Binder design against a Parapedobacter tetratricopeptide repeat protein

The target is a tetratricopeptide repeat-containing protein from Parapedobacter, or possibly one domain of it.

Target sequence: MAKKKIATSTRMEEARQLEKAGKHAEALKLYRTLTRGKRLNADAYNRMMVILRKQKQYKTELEVIRRAIAAAEAAEAANRKAIGERDRDSAALSRKLADSLGLLNDEGLPVYEDPQVTAWRKREAVVEKRIRSAGSRR

Starting minibinder sequence: NKKFQGFLIFLLKILSTFFEKFIDSNPDLSEEQIKNLKSARKRVQKQALKDAQKVIDSNENPKVSDFDGAIEKIRDRAIKEAKAVV

The predicted pose of the binder on its target:
């Protein structure tokens, strides 16, 4: 029980060392564990995608991309809810700014996306195309 | 003062979305123009944080209406900086 809890940054470094050493299965396993926390760990998802891309495991990479997008959407929804409940003035200001930039949806809520998620959607489309081209599958 | 920390977080996200939509709505942008828009986004985001923080720091009990001037400046700067690149 001496080291019950290890900081996320230390476990990320361990995973990077495994990846650098070419121990990709071990690195992927550790990165996958790092994606299961309550906070979105975009770096872990990105490293998994890179490893799987280099190994040409495109179907597995696609599954990781889709999980990353879903996790980011869930984290953003939870954050927006928490801030709206805790700090309604911040929510009102955010809506006012988004409105002034033409970024409200039909429900009057800000429409925004983290640039990381935008990049993942672009990569998703590339990987889908590669799967179609490589195997004539779907 | 931690009252408007949620706004500071979403301010950056809203501005990022504005610049991404601006890029997407302008086909035929060169690689240099896209690079310059990303730099403008970062510059606008940094200044926007300063403008918002100044309102927070200048008022003992800031209200939503205290940000009206800052919001207008942030909007105007984002639009101006984006249009200046293209």
């Amino acid at each position: 029980m001496a080291k019950k809890k290890i900081a996320t940054s230390t476990r990320m470094e361990e995973a990077r060392q495994l990846e650098k050493a070419g121990k990709h299965a071990e690195a992927l396993k550790l990165y996958r564990t790092l994606t299961r926390g309550k906070r979105l760990n975009a770096d872990a998802y990105n490293r998994m995608m890179v490893i799987l891309r280099k190994q040409k495991q495109y179907k597995t990479e696609l599954e990781v991309i889709r999980r990353a997008i879903a996790a980011a959407e869930a984290a953003e929804a939870a954050n927006r809810k928490a801030i709206g409940e805790r700090d309604r003035d911040s929510a009102a200001l955010s809506r006012k700014l988004a409105d002034s930039l033409g970024l409200l949806n039909d429900e009057g809520l800000p429409v925004y996306e983290d640039p990381q998620v935008t990049a993942w959607r672009k990569r998703e489309a590339v990987v889908e195309k590669r799967i179609r081209s490589a195997g004539s599958r779907r | 003062n931690k009252k408007f920390q949620g706004f500071l977080i979403f301010l950056l996200k809203i501005l990022s979305t504005f610049f991404e939509k601006f890029i997407d709505s302008n086909p035929d942008l060169s690689e240099e123009q896209i690079k310059n828009l990303k730099s403008a986004r970062k510059r606008v985001q940094k200044q926007a944080l300063k403008d918002a923080q100044k309102v927070i720091d200048s008022n003992e009990n800031p209200k939503v209406s205290d940000f009206d001037g800052a919001i207008e400046k942030i909007r105007d700067r984002a639009i101006k900086e984006a249009k200046a690149v293209v």

Every structure and binding effect described here is a computational prediction, not a measurement.

Candidate 1. The predicted outcome of F10M with K13L is essentially no change in engagement of the target. Both positions are in the binder's first helix. Met10 lies against the target's Ile83, Ser94 and Tyr112, just as Phe10 does. Leu13 keeps the contact with target Tyr112 but, having no charge, gives up the salt bridge from Lys13 to target Glu76. This suggests that neither the ring nor the salt bridge is essential. Neither mutation is kept.

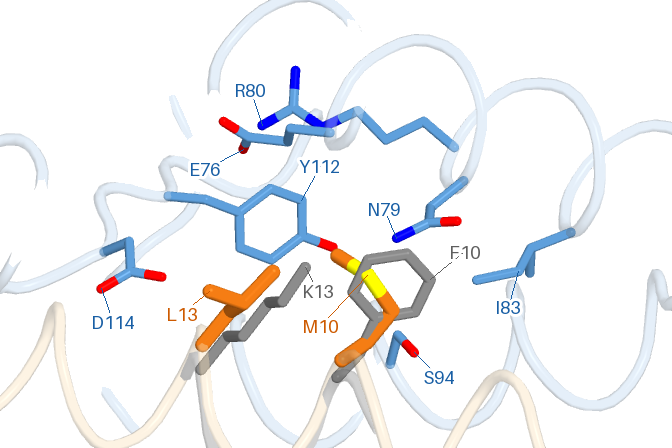
F10M and K13L near the target's Glu76, Ile83, Ser94 and Tyr112, with old side chains in gray, new ones in orange and target residues in blue. Each close-up shows one of several predicted models, with close polar atoms joined by dashes; the discussion ignores those that don't recur across predictions.

Candidate 2. Taken together, S16E and V64I appear binding-neutral in the prediction. Position 16, in the first helix, only grazes target Pro115 as either serine or glutamate. In the third helix, Val64 touches the target's Asp89 and Leu93, while the larger Ile64 retains only Asp89. A salt bridge also appears between binder Lys21 and target Glu113. These small shifts may cancel or simply matter little, and the starting design stays.

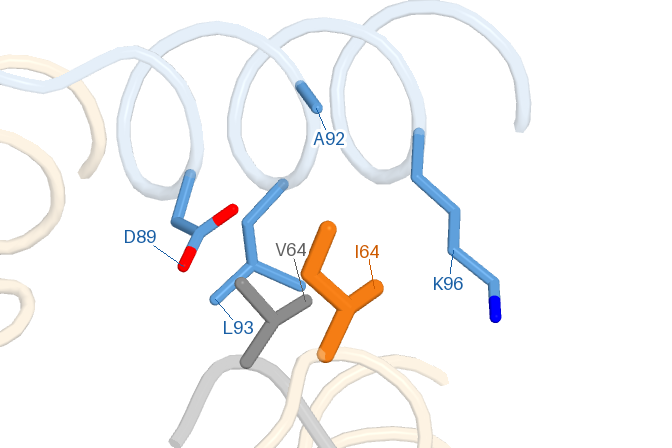
V64I beside the target's Asp89, Ala92, Leu93 and Lys96.

Candidate 3. My read on R75E with I79L is probably no real difference in predicted affinity. Both sit in the binder's third helix. Glu75 rests on the target's Ser100 and Leu101 as Arg75 does, despite the reversed charge, so the contact probably depends on the carbon stem of the side chain more than its tip. Ile79 only brushes target Leu101, and little is lost when Leu79 makes no lasting contact. The pair is set aside.

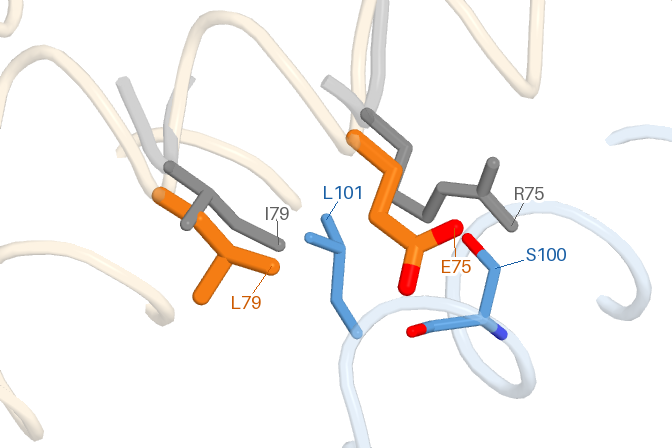
R75E and I79L with the target's Ser100 and Leu101.

Candidate 4. Incorporating F4D and E20Q is predicted to reduce affinity. Phe4, in the loop before the binder's first helix, covers the target's Asp89 and Leu93, whereas Asp4 has no persistent contact. In the first helix, Gln20 settles more closely on target Thr118 than Glu20 does, and elsewhere binder Val64 reaches target Lys96. F4D is the likelier cause of the loss, since it removes a hydrophobic ring and puts a negative charge near the target's Asp89, but it is not tested separately. Both mutations are dropped.

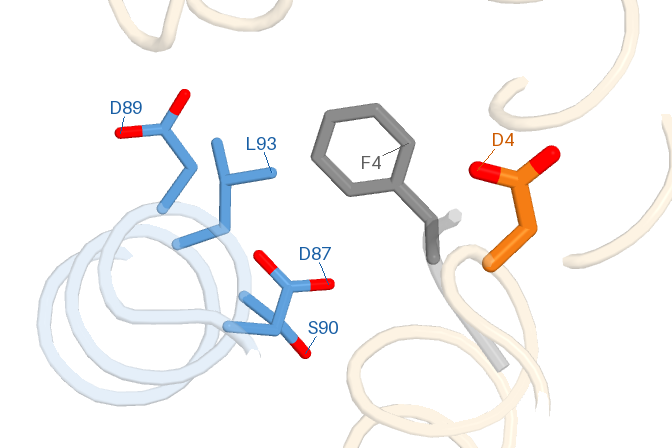
F4D near the target's Asp87, Asp89, Ser90 and Leu93.

Candidate 5. When F7L and F10S are introduced into the best design so far, predicted binding holds steady. In the first helix, Leu7 preserves Phe7's backbone hydrogen bond to target Ser90 and its packing against Ser90 and Leu93, but no longer reaches Ser94. Ser10 exchanges all of Phe10's packing for a hydrogen bond to that same target serine. The polar contact may make up for some lost bulk, or the two rings may contribute less than their size suggests. The starting design remains in place.

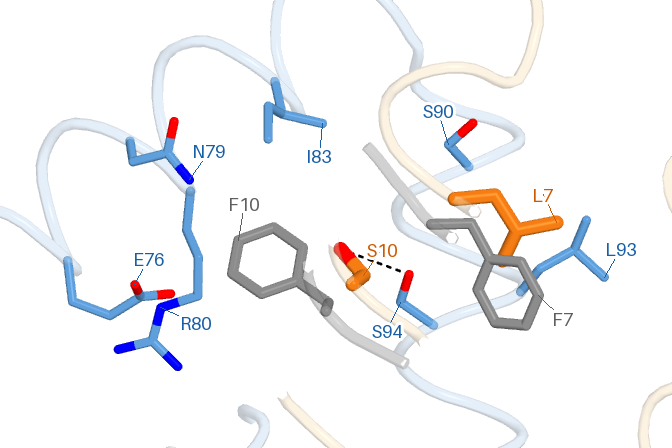
F7L and F10S among the target's Ile83, Ser90, Leu93 and Ser94.

Candidate 6. The outcome of K13W for engagement of the target is, as modelled, about no change. The binder's Trp13 cannot form the lysine's salt bridge, but its broad indole ring lies against the target's Glu76, Tyr112 and Asp114. Binder Glu20 also gains a salt bridge to target Lys122. The exchange looks roughly even, and the mutation is not adopted from this candidate.

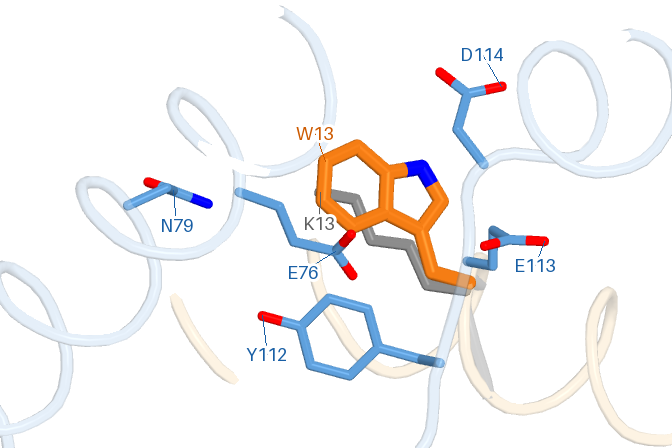
K13W beside the target's Glu76, Tyr112, Glu113 and Asp114.

Candidate 7. As a pair, F7M and S16E appear to disfavor predicted binding. Met7 keeps the backbone hydrogen bond to target Ser90 and the packing on Ser90 and Leu93, but loses Ser94. Glu16 now rests on target Pro115, the binder's Leu11 and Leu15 meet target Leu97, and binder Val64 meets target Lys96. The contacts do not explain the decline: Leu7 has the same partners in candidate 5, and S16E is tolerated in candidate 2. Methionine's flexibility could be a cost, though that is only a guess. Neither mutation is retained.

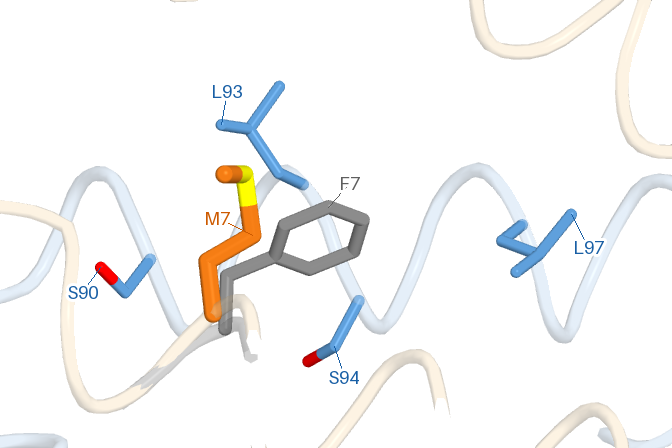
F7M with the target's Ser90, Leu93, Ser94 and Leu97.

Candidate 8. My read on G6N with K13W is a probable gain in predicted affinity. Gly6, early in the binder's first helix, has no side chain and only skims the target's Ile83, Asp87 and Ser90. Asn6 packs against Ile83 and hydrogen-bonds to Asp87. Trp13 gives up the salt bridge to target Glu76 and spreads across Tyr112, Glu113, Asp114 and Pro115. Binder Leu11 also reaches target Leu97, while binder Glu20 touches target Thr118 and forms a salt bridge with Lys122. Since K13W alone is neutral, G6N seems to make the difference, either by filling space that glycine leaves empty or by acting together with the tryptophan. Both are carried forward in the new best design so far.

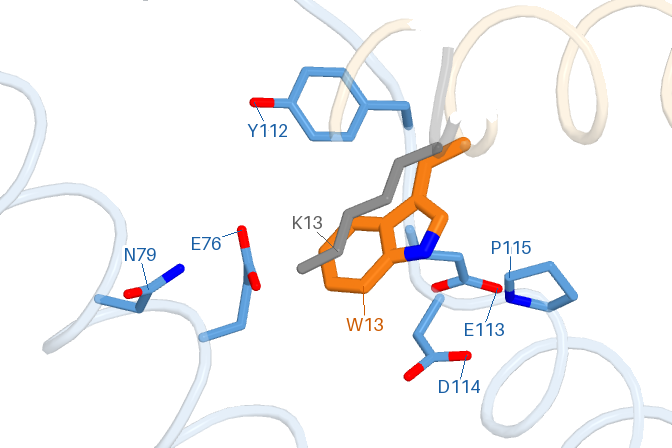
K13W with the target's Glu76, Tyr112, Glu113, Asp114 and Pro115.

Candidate 9. Incorporating L11M and K38Y is expected to boost affinity. Met11, in the first helix, sits on target Leu97 as Leu11 does. In the binder's second helix, Lys38 makes no stable contact, but Tyr38 hydrogen-bonds to target Lys122. Replacing a positive side chain with a neutral hydrogen-bond partner makes chemical sense near a lysine, although a better fit of Met11 could also contribute, and the two are not separated. The gain comes despite the loss of a hydrogen bond from binder Arg75 to the backbone of target Ser100. Both mutations join the best design so far.

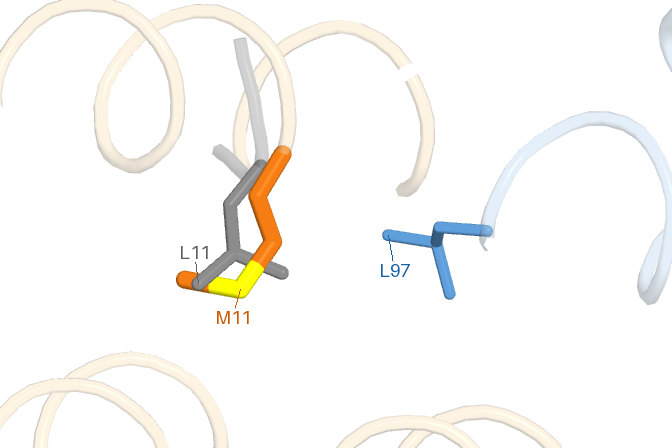
L11M against the target's Leu97.

Candidate 10. When F10I is introduced into the best design so far, computed binding improves. The binder's Ile10 keeps the contacts with target Ser94 and Tyr112 and lets go of Ile83, so the contacts alone do not account for the gain. Binder Asn6 now covers Ile83, and a compact, branched side chain may fit better than a ring between Asn6 and Trp13. Methionine and serine at position 10 bring no gain earlier, but they come with other mutations and different neighbors. F10I is kept.

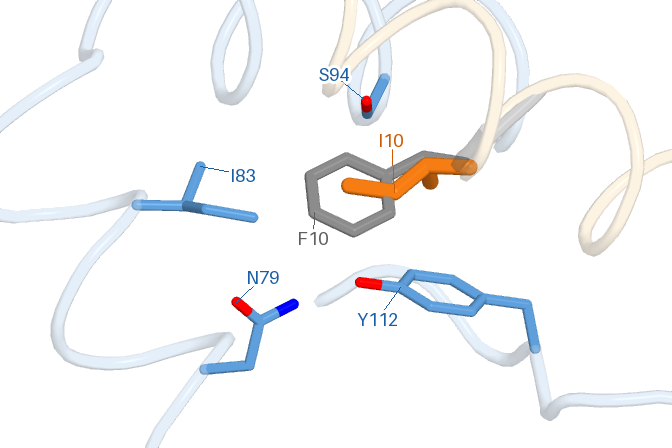
F10I among the target's Asn79, Ile83, Ser94 and Tyr112.

Candidate 11. The predicted outcome of F7H with I71V is a loss in engagement of the target. By now the binder's Phe7 lies across the target's Ser90, Leu93, Ser94 and Leu97. The more polar His7 leaves both leucines, packs on Ser90 and Ala91, and hydrogen-bonds to their backbones and to Ser94. Three other contacts vanish: binder Phe4 with target Asp89, binder Asn6 with target Asp87, and binder Ile10 with target Ser94. Val71, in the third helix, keeps Ile71's contacts with target Lys96 and Leu97. Histidine is therefore the stronger suspect, apparently unsettling the start of the first helix, though the smaller valine may share the cost. Both are discarded.

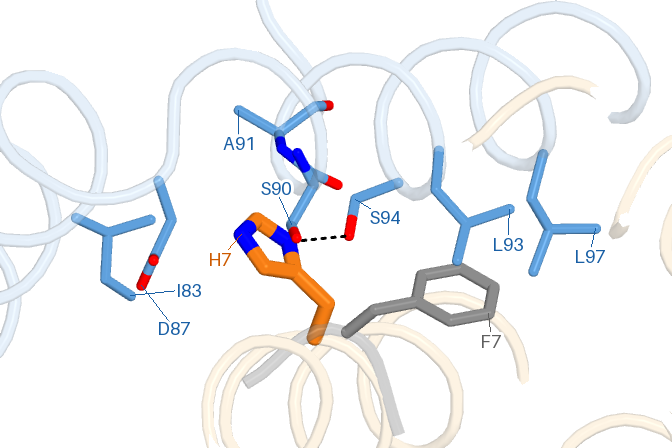
F7H near the target's Ser90, Ala91, Leu93, Ser94 and Leu97.

Candidate 12. Taken on its own, F67I appears binding-neutral in the model. Ile67, in the binder's third helix, touches target Leu93 as the phenylalanine does. Binder Asp68 adds packing against target Lys96, and binder Ile71 reaches Leu93. An aliphatic side chain seems to serve as well as an aromatic one here, perhaps with help from those neighbors. Phe67 stays.

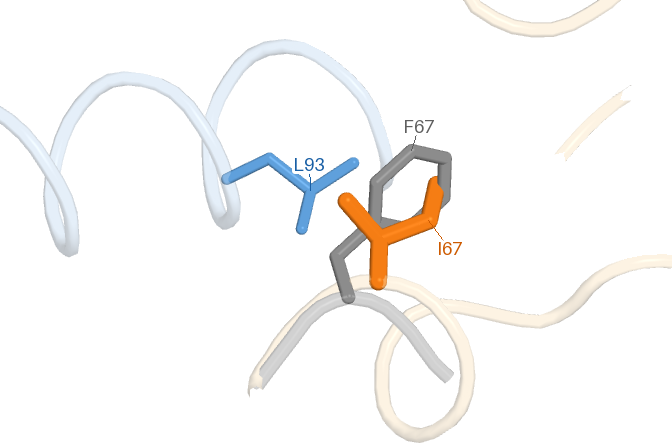
F67I against the target's Leu93.

Candidate 13. My read on N6P with R75K is that predicted affinity probably does not move. Pro6 loses the hydrogen bond to target Asp87 but packs against Ile83, Asp87 and Ser90, and proline is often tolerated near the start of a helix. Lys75 keeps the arginine's contacts with target Ser100 and Leu101. Binder Lys3 gains a salt bridge to target Asp89, while binder Thr17 loses target Leu103. Occupying the space at position 6 may thus matter more than the particular hydrogen bond. The best design so far is unchanged.

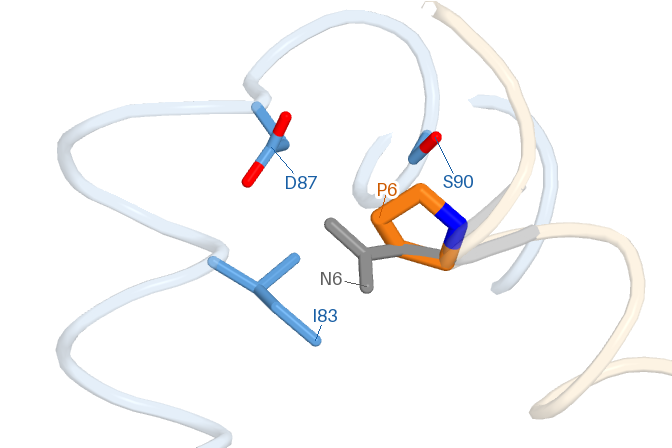
N6P beside the target's Ile83, Asp87 and Ser90.

Candidate 14. Incorporating I14M and F67M is not expected to alter affinity appreciably. Ile14, in the binder's first helix, contacts the target's Ser94, Leu97, Ala98 and Tyr112. The longer Met14 keeps these and adds Leu101, and Met67 stays on target Leu93. Again binder Lys3 pairs with target Asp89 and binder Thr17 loses target Leu103. Both sites seem to accept another hydrophobic side chain without rewarding the extra reach at position 14. Neither mutation is taken up.

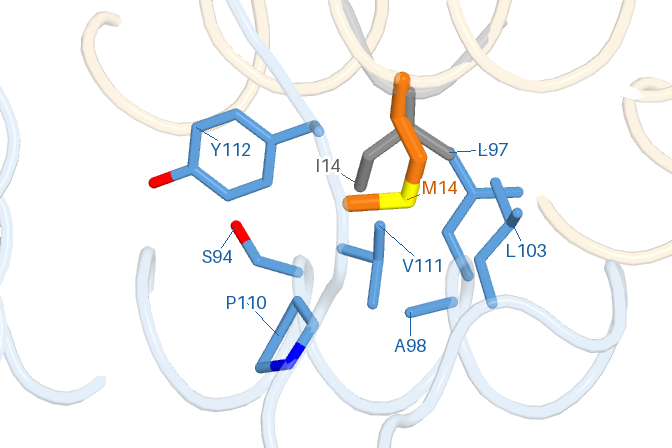
I14M among the target's Ser94, Leu97, Ala98, Leu103 and Tyr112.

Candidate 15. When K3H and K21E enter the best design so far, modelled binding stays level. Lys3, in the binder's opening loop, has no consistent partner, whereas His3 packs against target Asp89 and hydrogen-bonds to it. In the first helix, Lys21 rests on target Leu103, which the shorter Glu21 only grazes. A gain at one end of the interface may offset a loss at the other, or both may be minor. The pair is not kept.

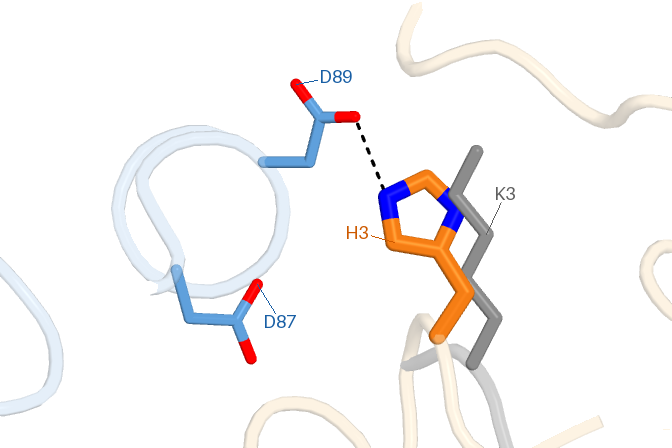
K3H near the target's Asp87 and Asp89.

Candidate 16. The computed outcome of F18Y with R75E is no real change in engagement of the target. Tyr18, in the binder's first helix, keeps a ring on target Leu101, and its hydroxyl finds no new partner on the target. Glu75 again preserves the contacts with target Ser100 and Leu101, in line with the indifference to charge suggested by candidate 3. Neither mutation is adopted.

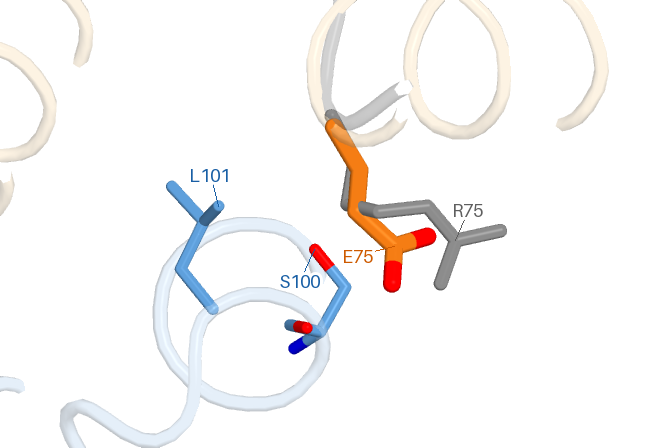
R75E with the target's Ser100 and Leu101.

The best design overall is candidate 10, which carries G6N, F10I, L11M, K13W and K38Y. It is predicted to bind far better than the starting design, and its interface is modelled with confidence.

Final sequence: NKKFQNFLIIMLWILSTFFEKFIDSNPDLSEEQIKNLYSARKRVQKQALKDAQKVIDSNENPKVSDFDGAIEKIRDRAIKEAKAVV

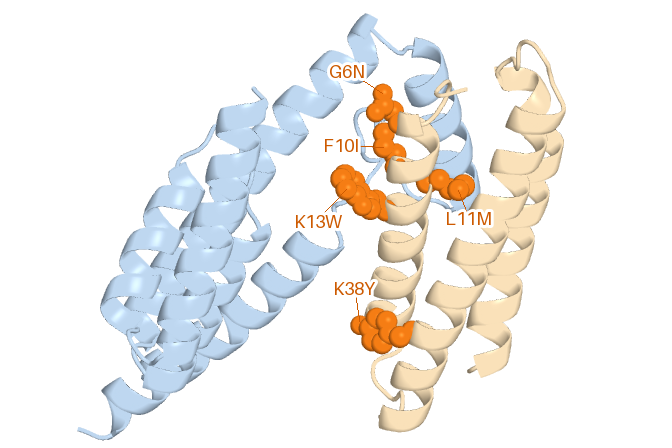
The whole final complex, with the target in pale blue, the binder in pale orange and the side chains that differ from the start as orange spheres.

The predictions favor a binder that covers the target's helical strip of Leu93, Leu97 and Leu101 with hydrophobic side chains. The binder's Phe4, Phe7, Met11, Ile14 and Phe18 do this from the opening loop and first helix, supported by Val64, Phe67 and Ile71 from the third, where Asp68 also pairs with target Lys96. Positions 14, 18, 64 and 67 tolerate the similar side chains tried, and position 75 accepts a long side chain of either charge.

Beside that strip, the predictions favor asparagine or proline over glycine at binder position 6, against the target's Ile83 and Asp87, and isoleucine over phenylalanine at position 10, against Ser94 and Tyr112. The target's loop around Tyr112 is met by binder Trp13, which gives no gain alone, and by binder Thr17, which hydrogen-bonds to the backbone of Glu113. Target Lys122 is matched by the binder's Glu20 and Tyr38, an acid and a hydrogen-bond partner.

The changes to avoid are aspartate at binder position 4 and histidine or methionine at position 7, although each is tried only alongside a second mutation. New polar contacts at the edges do not reliably raise predicted affinity, and the predictions argue against trading the hydrophobic cover on the target's Leu93 and Leu97 to obtain them.